Tuning an antibody against an HxlR-type helix-turn-helix protein

The target is an HTH hxlR-type domain-containing protein from Bacteroidota: MKTKQQAIIEKICPLEFAVNTISGKWKIPIIWRINEGEKRPSEMLRGIVSVDRRVLNQQLKELEGDGILSKKSFNELPPRVEYTLTPLGEKLVEVLWKLNAWGELLMEEKANN

The starting antibody Fv is: VH: QVQLQESGPGLVKPSETLSLTCTVSGFSDEYQRIHWVRQAPGKGLEWLGVISYFGKAYYNTPFTSRLTISVDTSKNQFSLKLSSVTAADTAVYYCARSLYTYLDHWGQGTLVTVSS VL: EIVLTQSPDFQSVTPKEKVTITCRASQSDFLNIHWYQQKPDQSPKLLIKHASILESGIPSRFSGSGSGTDFTLTINSLEAEDAATYYCQQQNNRPPTFGQGTKLEIK

Here is the predicted structure of the unmutated complex.
């Protein structure tokens, strides 16, 4: 028997589902920085303009919950946490590279107008 | 204005490790990537690998066992080490910068000769 | 991995001629084919971005076109200083790849 959430997911357009999963101001910047090797929330907080700690931590939790990121905690005081891409996250990054290439073209078109 | 300069020994003996440094001045962006590209005498350009500002490196497949690219952001220096060299590794070695999908700034290149 | 094949490998040309160089991609990509000029004993220099957009400071005699798998660099009135090797390049997927190069000589 399907759950109500499974039935809803099965009726949504896969493209809409993908866009909704990574939507918002912060998720793409976070994913991209992790792909570039930035693993620690404290580093992301300093590098991503205008995000605060509470918002950043919520975004990371959502990305982990969606299976895009994997979290590793180290037994230290204070605790050290690192995030990396899962195999699903690595596949998403392959798609984001193509979107980035299209974004470059769009930026160049606007600069020439 | 971004400028890149390669440095390192011009002569390396076979089976040893080739070691080069790219020094970047005028750096201003954490999304910058530094590529290493080489050119054997009379040949075309061969992409070796790339490293992000945060130290994530990717290598061209033939080089994955011999090539290490690293970064020291405190010095704006990007290093290349290629182990177990042969005469086939004789080339001009370039570092080049990308913010996007094109290489907008190149170093002057440095010739490395592998010879006994 | 995307293979870029240029044609011709070499061309001897007369000043003032129109010169056309082609680059063919092994797979269809977005318009992120880029062109570089390498003069003798110099580093490559970015010439054209995204198939058709000239880099700042590049003379208007250079132009680029193409889509899908077939791309063209054109020099509309060749000058002596254009004697160089020309490379196309892509970075749609890793690894970035270059064409094998097209050498132009003035005769």
């Amino acid at each position: 028997m399907k759950t109500k959430q499974q039935a809803i997911i099965e009726k949504i357009c896969p493209l809409e589902f993908a866009v909704n999963t990574i939507s918002g101001k912060w998720k793409i910047p976070i994913i991209w920085r992790i792909n570039e090797g930035e693993k620690r929330p404290s580093e992301m907080l300093r590098g991503i303009v205008s995000v605060d700690r509470r918002v950043l931590n919520q975004q990371l939790k959502e990305l982990e919950g969606d299976g895009i990121l994997s979290k590793k905690s180290f037994n230290e005081l204070p605790p050290r946490v690192e995030y990396t891409l899962t195999p699903l996250g690595e596949k998403l990054v392959e798609v984001l590279w193509k979107l980035n290439a299209w974004g470059e073209l769009l930026m160049e078109e606007k600069a020439n107008n | 204005q971004v400028q890149l300069q390669e440095s390192g020994p011009g002569l390396v003996k076979p089976s040893e490790t080739l070691s080069l440094t790219c020094t970047v001045s005028g750096f201003s962006d954490e999304y910058q990537r530094i590529h290493w590209v080489r050119q054997a005498p009379g040949k075309g350009l061969e992409w070796l690998g790339v490293i992000s500002y945060f130290g994530k490196a990717y290598y061209n497949t033939p080089f994955t066992s011999r090539l290490t690219i690293s970064v020291d952001t405190s010095k704006n220096q990007f290093s290349l080490k290629l182990s177990s060299v042969t005469a086939a590794d004789t080339a001009v070695y370039y570092c080049a910068r990308s913010l996007y999908t094109y290489l907008d700034h190149w170093g002057q290149g440095t010739l490395v000769t592998v010879s006994s | 991995e995307i293979v870029l094949t240029q044609s011709p490998d070499f061309q001897s040309v007369t000043p003032k001629e129109k010169v056309t160089i082609t680059c063919r991609a092994s797979q269809s990509d977005f318009l992120n084919i880029h062109w570089y000029q390498q003069k003798p004993d110099q580093s490559p220099k970015l010439l054209i971005k995204h198939a058709s957009i000239l880099e700042s400071g590049i003379p208007s005699r250079f132009s680029g076109s193409g889509s899908g798998t077939d791309f063209t660099l054109t020099i509309n009135s060749l000058e002596a200083e254009d004697a160089a090797t020309y490379y196309c390049q892509q970075q749609n997927n890793r690894p970035p790849t270059f064409g094998q190069g097209t050498k132009l000589e003035i005769k």

The site is mostly helical. One part runs from Arg33 through Asn35 and Glu36 into a loop at Gly37 and Glu38. The other sets hydrophobic Trp97, Ala101, Trp102 and Leu105 among charged Lys98, Glu104 and Glu108.

Antibody residues are marked HC (heavy chain) or LC (light chain) and numbered sequentially along each chain; unmarked residues are the target's. All structures and outcomes here are computed predictions, with nothing measured experimentally.

1. What do HC Y31L, HC T101L and LC I53L do to the starting design? The mutant ranks far worse. Originally, HC Tyr31 hydrogen-bonds to target Arg33, HC Thr101 hydrogen-bonds to Glu104, and LC Ile53 rests against Glu108. Leucine side chains cannot form such bonds, but the mutant has no reliable placement on the target, so the cause is uncertain.

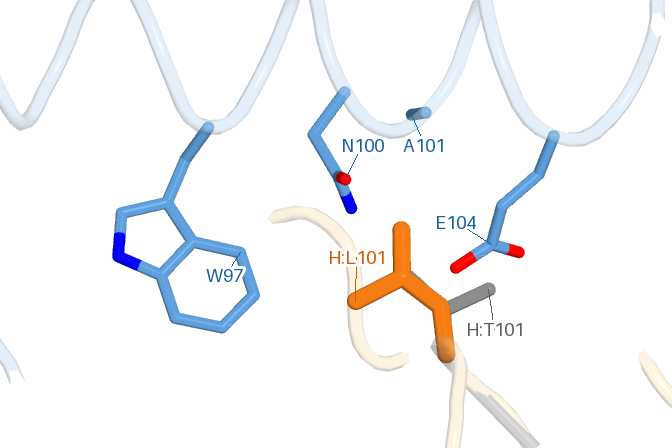
HC T101L overlaid on the earlier pose, with the old side chain gray, the new one orange, and target Trp97, Asn100, Ala101 and Glu104 blue. Dashes in these pictures mark polar contacts in a single prediction; some don't hold up in repeat predictions, and the text doesn't count them.

2. How do HC L103P, LC I53L and LC N92D fare? They rank far worse, and the start remains the running best. HC Leu103 has no lasting target contact, LC Ile53 meets Glu108, and LC Asn92 only grazes Trp97 and Ala101. Proline might distort CDR-H3, though the modelled complex is too uncertain to tell.

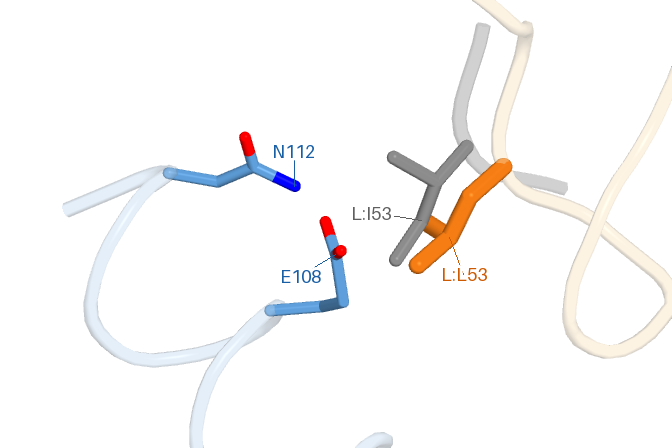
LC I53L with target Glu108 and Asn112.

3. What about HC E30K, LC F30D and LC R94K? This mutant is predicted to bind far worse. Beforehand, HC Glu30 forms a salt bridge with target Arg33, LC Phe30 lies against Lys98, and LC Arg94 against Trp97. No trustworthy pose emerges afterward, but lysine facing arginine plausibly turns attraction into repulsion.

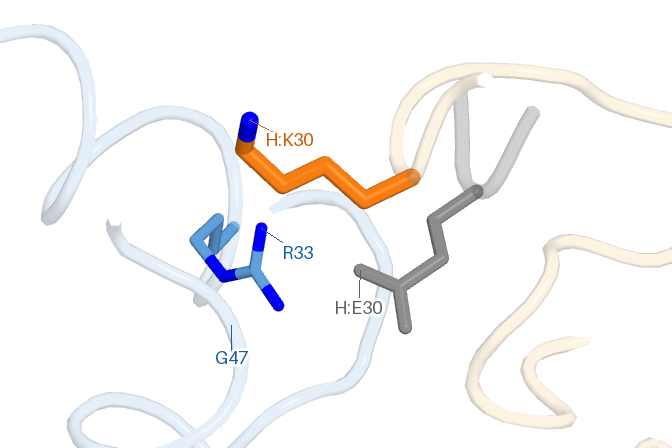
HC E30K with target Arg33 and Gly47.

4. Does HC T101L help alongside LC N32S, R94K and P95G? The mutant ranks better and becomes the running best. In CDR-H3, HC Leu101 gives up threonine's side-chain hydrogen bond to Glu104, keeps the backbone one, and adds packing against Trp97 and Ala101, a natural setting for leucine. The replaced LC residues make no stable contacts, but LC Leu31 and LC Asn93 now reach Trp97. Fuller coverage of that ring may explain the group's gain.

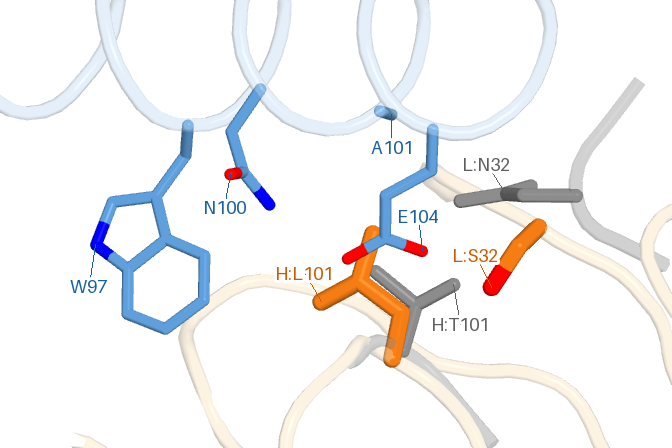
HC T101L and LC N32S with target Trp97, Asn100, Ala101 and Glu104.

5. Where do LC S32N, Q91M and N92D lead? The design ranks better, and all three carry forward. Of the new side chains, only LC Asp92 even brushes the target, at Trp97. The benefit may be indirect: LC Phe30 gains packing against Trp102 and Leu105, and LC Asn93 gains a hydrogen bond to Asn35, although HC Tyr102 loses its bond to Glu108.

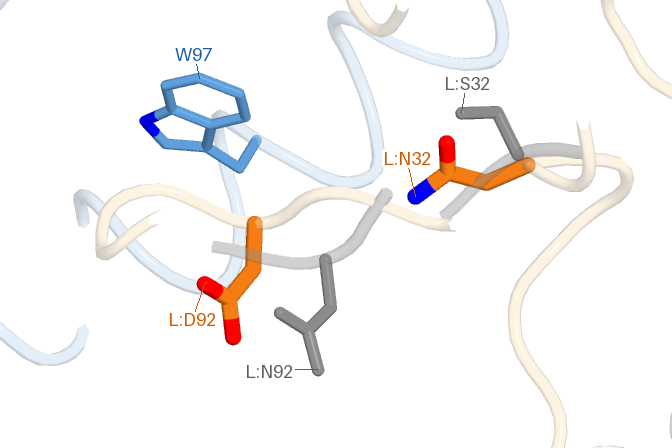
LC S32N and N92D with target Trp97.

6. What happens with HC E30R, R33K and Y100R plus LC H50I? Predicted binding is far worse. HC Arg30 puts a positive charge beside target Arg33, where there was a salt bridge. HC Lys33 still pairs with Glu36 but leaves Trp97, while HC Arg100 adds contact with Met107. LC Ile50 packs more widely yet loses histidine's hydrogen bond to Glu104. The repulsion and lost bonds are plausible costs.

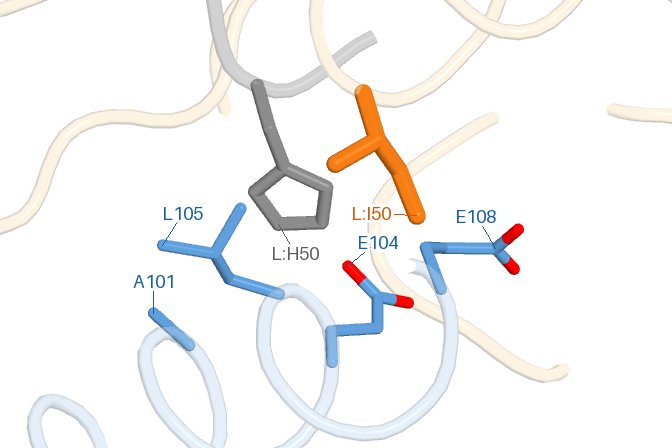
LC H50I with target Ala101, Glu104, Leu105 and Glu108.

7. Can HC R33Y, HC S52T and LC N93R improve on the running best? No, they rank far worse. HC Tyr33 reduces the Glu36 salt bridge to a hydrogen bond, while HC Thr52 preserves serine's contacts. LC Arg93 gains salt bridges to Glu90 and Glu94 but drops the hydrogen bond to Trp97. The new ion pairs apparently cannot make up for what is lost.

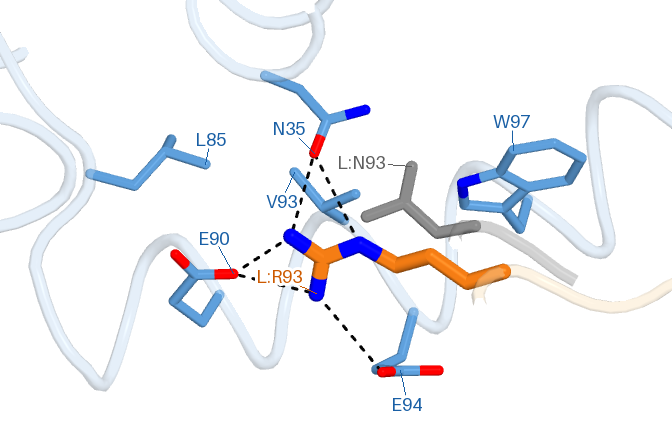
LC N93R with target Asn35, Glu90, Val93, Glu94 and Trp97.

8. How does a mutant with HC R33Q, F54Y and L101G plus LC N93Y compare? It ranks far worse. Glutamine removes the charge facing Glu36, and glycine removes the side chain covering Trp97 and Ala101. The tyrosines alter HC Phe54, on the Glu36 to Glu38 stretch, and LC Asn93, bonded to Asn35 and Trp97. Without a dependable structure, the new contacts are unknown.

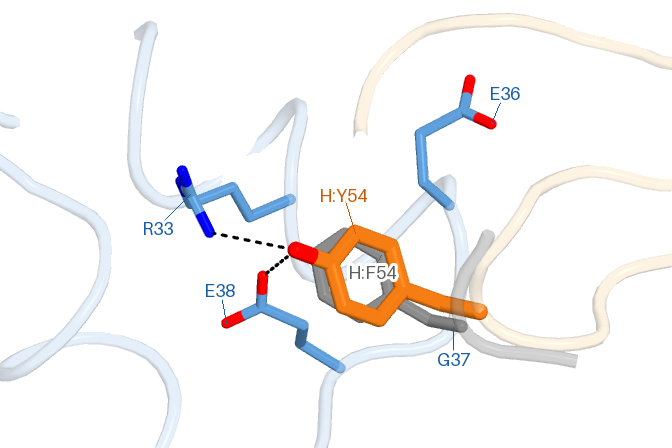
HC F54Y with target Arg33, Glu36, Gly37 and Glu38.

9. What comes of HC F54D and Y58I with LC F30Y and N93H? The mutant is predicted to bind far worse. Its pose is unresolved, but aspartate in place of HC Phe54 would bring negative charge toward Glu36 and Glu38. The hydrophobic packing of LC Phe30 and the hydrogen bonds of LC Asn93 may also suffer, whereas HC Tyr58 has only a glancing contact with Asn35 to lose.

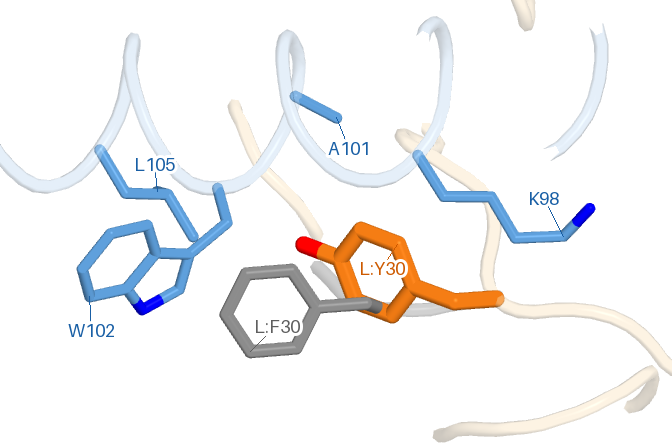
LC F30Y with target Lys98, Ala101, Trp102 and Leu105.

10. And HC R33F, F54D and Y58T together? These rank far worse. The antibody loses the positive partner of Glu36 and gains an acid in place of the ring lying beside it. That looks like a poor match for an acidic patch, although no convincing complex is available to check.

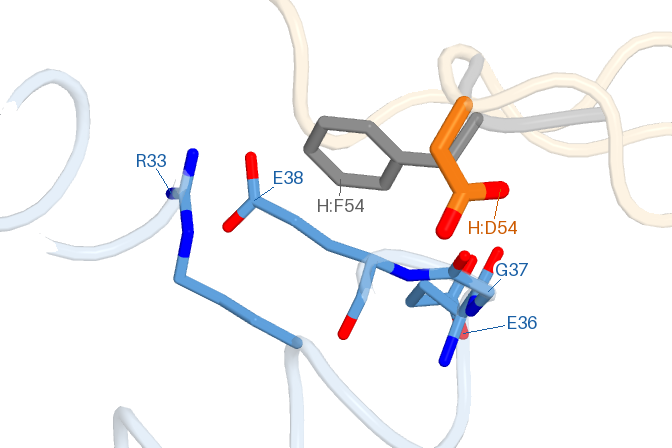
HC F54D overlaid on the earlier pose, with target Arg33, Glu36, Gly37 and Glu38.

11. What is the effect of HC Y31L, S52T and A57T? The mutant ranks better and takes over as the running best. HC Leu31 only skims Trp32, Arg33 and Glu36, giving up tyrosine's hydrogen bond. HC Thr52 keeps the bond to the Glu36 backbone, and HC Thr57 has no persistent contact. Nearby, HC Lys56 gains a bond to the Asn35 backbone, so CDR-H2 may sit more favorably, but the contacts do not clearly explain the gain.

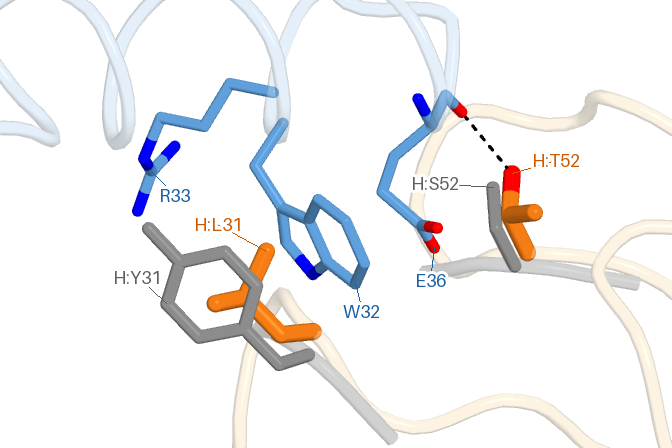
HC Y31L and S52T with target Trp32, Arg33 and Glu36.

12. Do LC I33L, E55Q and P96L make a difference? The mutant ranks about the same and is not kept. None of these positions engages the target steadily before or after, which fits the outcome, even though LC Leu31 slips away from Trp102.

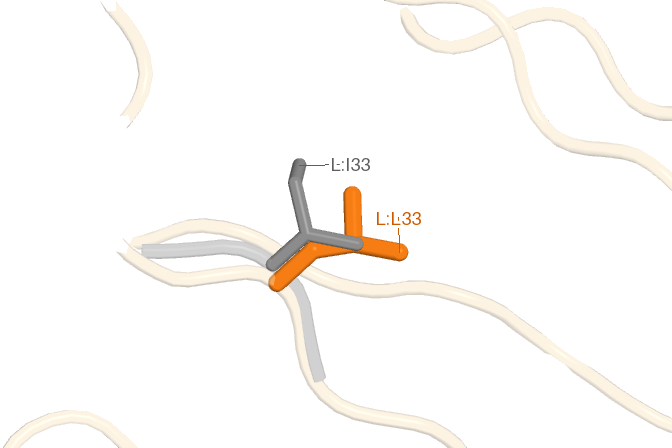
LC I33L, with no target residue near enough to draw.

13. How about HC Q32F and L99R with LC E55Q? This mutant is predicted to bind better and becomes the running best. From having no stable contacts, the two HC positions move to faint ones: HC Phe32 with Glu36, and HC Arg99 with Trp97. LC Gln55 stays out of contact. HC Tyr102 gains a hydrogen bond to Glu104 as HC Leu101 loses its own, suggesting a rearranged CDR-H3, though no single replacement can be credited.

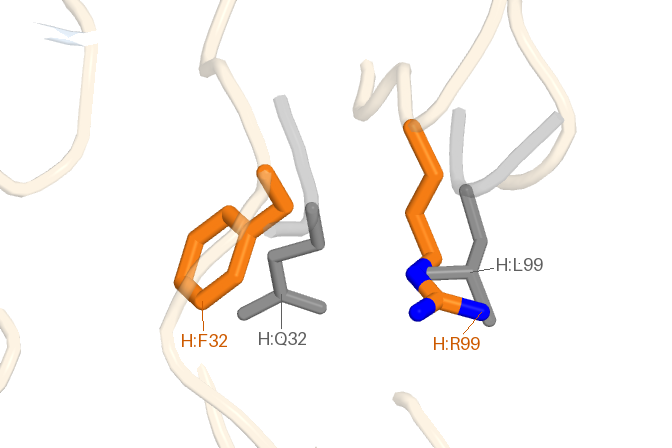
HC Q32F and L99R, with no target residue near enough to draw.

14. What follows from HC L101Y with LC F30D, G95F and P96L? Predicted binding is essentially unchanged, so the running best stands. Where leucine meets only Trp97, HC Tyr101 also reaches Asn100, Ala101 and Glu104 and adds hydrogen bonds. LC Asp30 exchanges packing for a salt bridge to Lys98, while the other two positions remain uninvolved. HC Tyr100 and HC Tyr102 both let go of Glu104, which may cancel the gains.

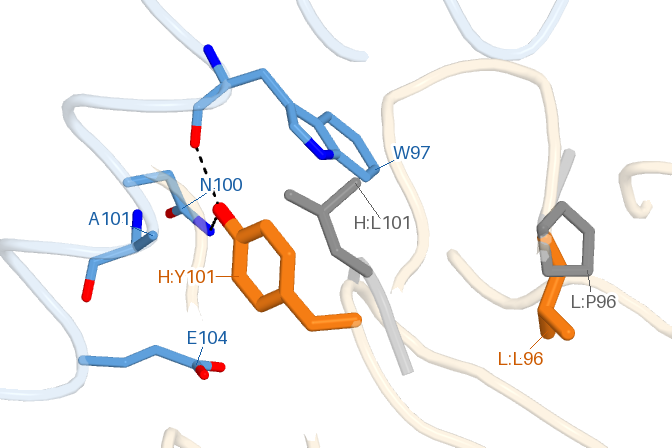
HC L101Y and LC P96L with target Trp97, Asn100, Ala101 and Glu104.

15. Where do HC F32Q, HC R33H and LC N93H land? They rank far worse. HC His33 offers Glu36 a hydrogen bond instead of a salt bridge, and HC Gln32 loses the light touch on that residue. LC His93 lies against Glu94 and Trp97 without asparagine's bonds to Asn35 and Trp97. The pose shifts, perhaps because two polar anchors weaken together.

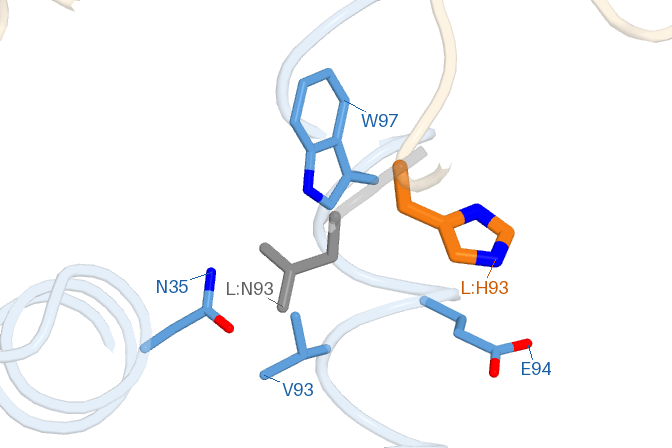
LC N93H with target Asn35, Val93, Glu94 and Trp97.

16. What if HC R33H comes with the reversions HC T52S and L101T? The result ranks far worse. HC Ser52 still bonds to the Glu36 backbone, and HC Thr101 recovers its bonds to Glu104 as HC Tyr102 loses its own. Histidine again forfeits the Glu36 salt bridge, the likeliest cause given the preceding mutant.

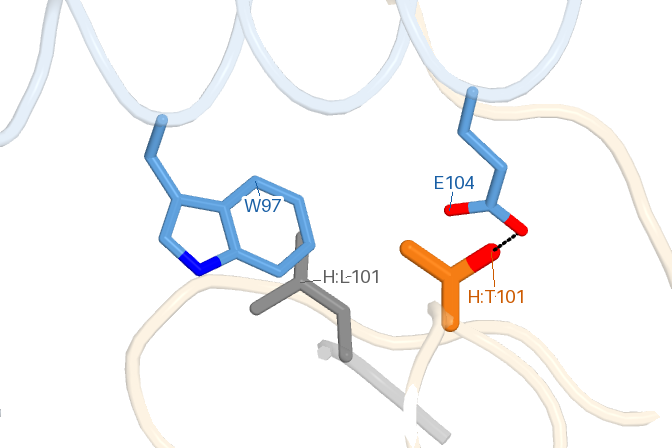
HC L101T with target Trp97 and Glu104.

17. How do HC E30N, HC R33F and LC H50Y perform? The mutant is predicted to bind far worse. LC Tyr50 reproduces histidine's contacts with Ala101 and Glu104. However, HC Asn30 hardly reaches target Arg33, and HC Phe33 leans on Glu36 and Trp97 with no charge to offer. Losing both CDR-H1 salt bridges probably outweighs the added packing.

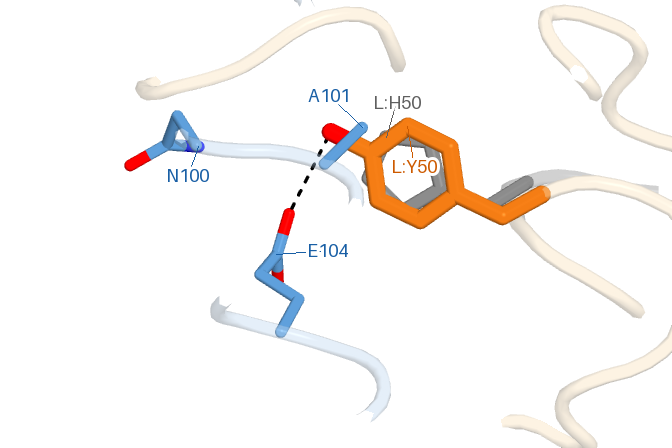
LC H50Y with target Asn100, Ala101 and Glu104.

The overall best is mutant 13, which ranks far better than the start: VH: QVQLQESGPGLVKPSETLSLTCTVSGFSDELFRIHWVRQAPGKGLEWLGVITYFGKTYYNTPFTSRLTISVDTSKNQFSLKLSSVTAADTAVYYCARSRYLYLDHWGQGTLVTVSS VL: EIVLTQSPDFQSVTPKEKVTITCRASQSDFLNIHWYQQKPDQSPKLLIKHASILQSGIPSRFSGSGSGTDFTLTINSLEAEDAATYYCQQMDNKGPTFGQGTKLEIK

It carries HC Y31L, Q32F, S52T, A57T, L99R and T101L, with LC E55Q, Q91M, N92D, R94K and P95G, and its interface is predicted with confidence.

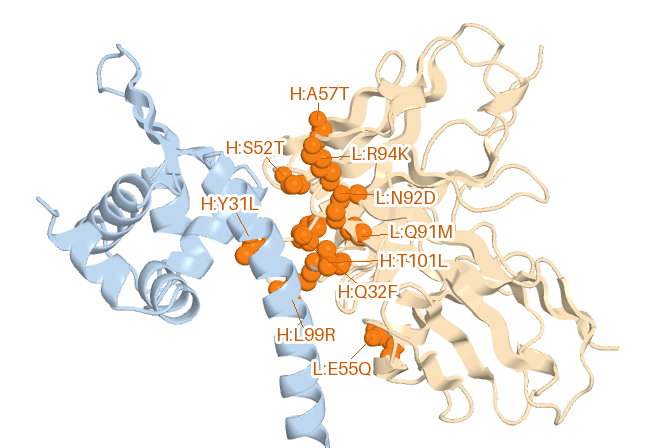
The final complex, with the target pale blue, the antibody pale orange, and side chains that differ from the start as orange spheres.

The predictions favor complementary charges in CDR-H1: HC Arg33 facing Glu36, and HC Glu30 facing target Arg33. Every mutant that replaces either ranks far worse, even with lysine at HC 33, although neither is ever replaced alone. In CDR-H2, they favor aromatic HC Phe54 over the Glu36 to Glu38 stretch, with a small hydroxyl side chain at HC 52 and lysine at HC 56 bonding to the target's backbone.

Along the helix bearing Trp97, the favored design covers that ring with large side chains at HC 100 and 101, while LC Asn93 hydrogen-bonds to both it and Asn35. Glu104 gets polar partners in HC Tyr102, LC His50 and LC Lys49, and Lys98 pairs with LC Asp29. Hydrophobic LC Phe30, LC Leu31 and LC Ile53 cover the area around Trp102 and Leu105.

The predictions argue against positive charge at HC 30, neutral residues at HC 33, aspartate at HC 54 and bulkier residues at LC 93, each seen only in combination. Extra contacts elsewhere never rescue a mutant that gives up either CDR-H1 salt bridge.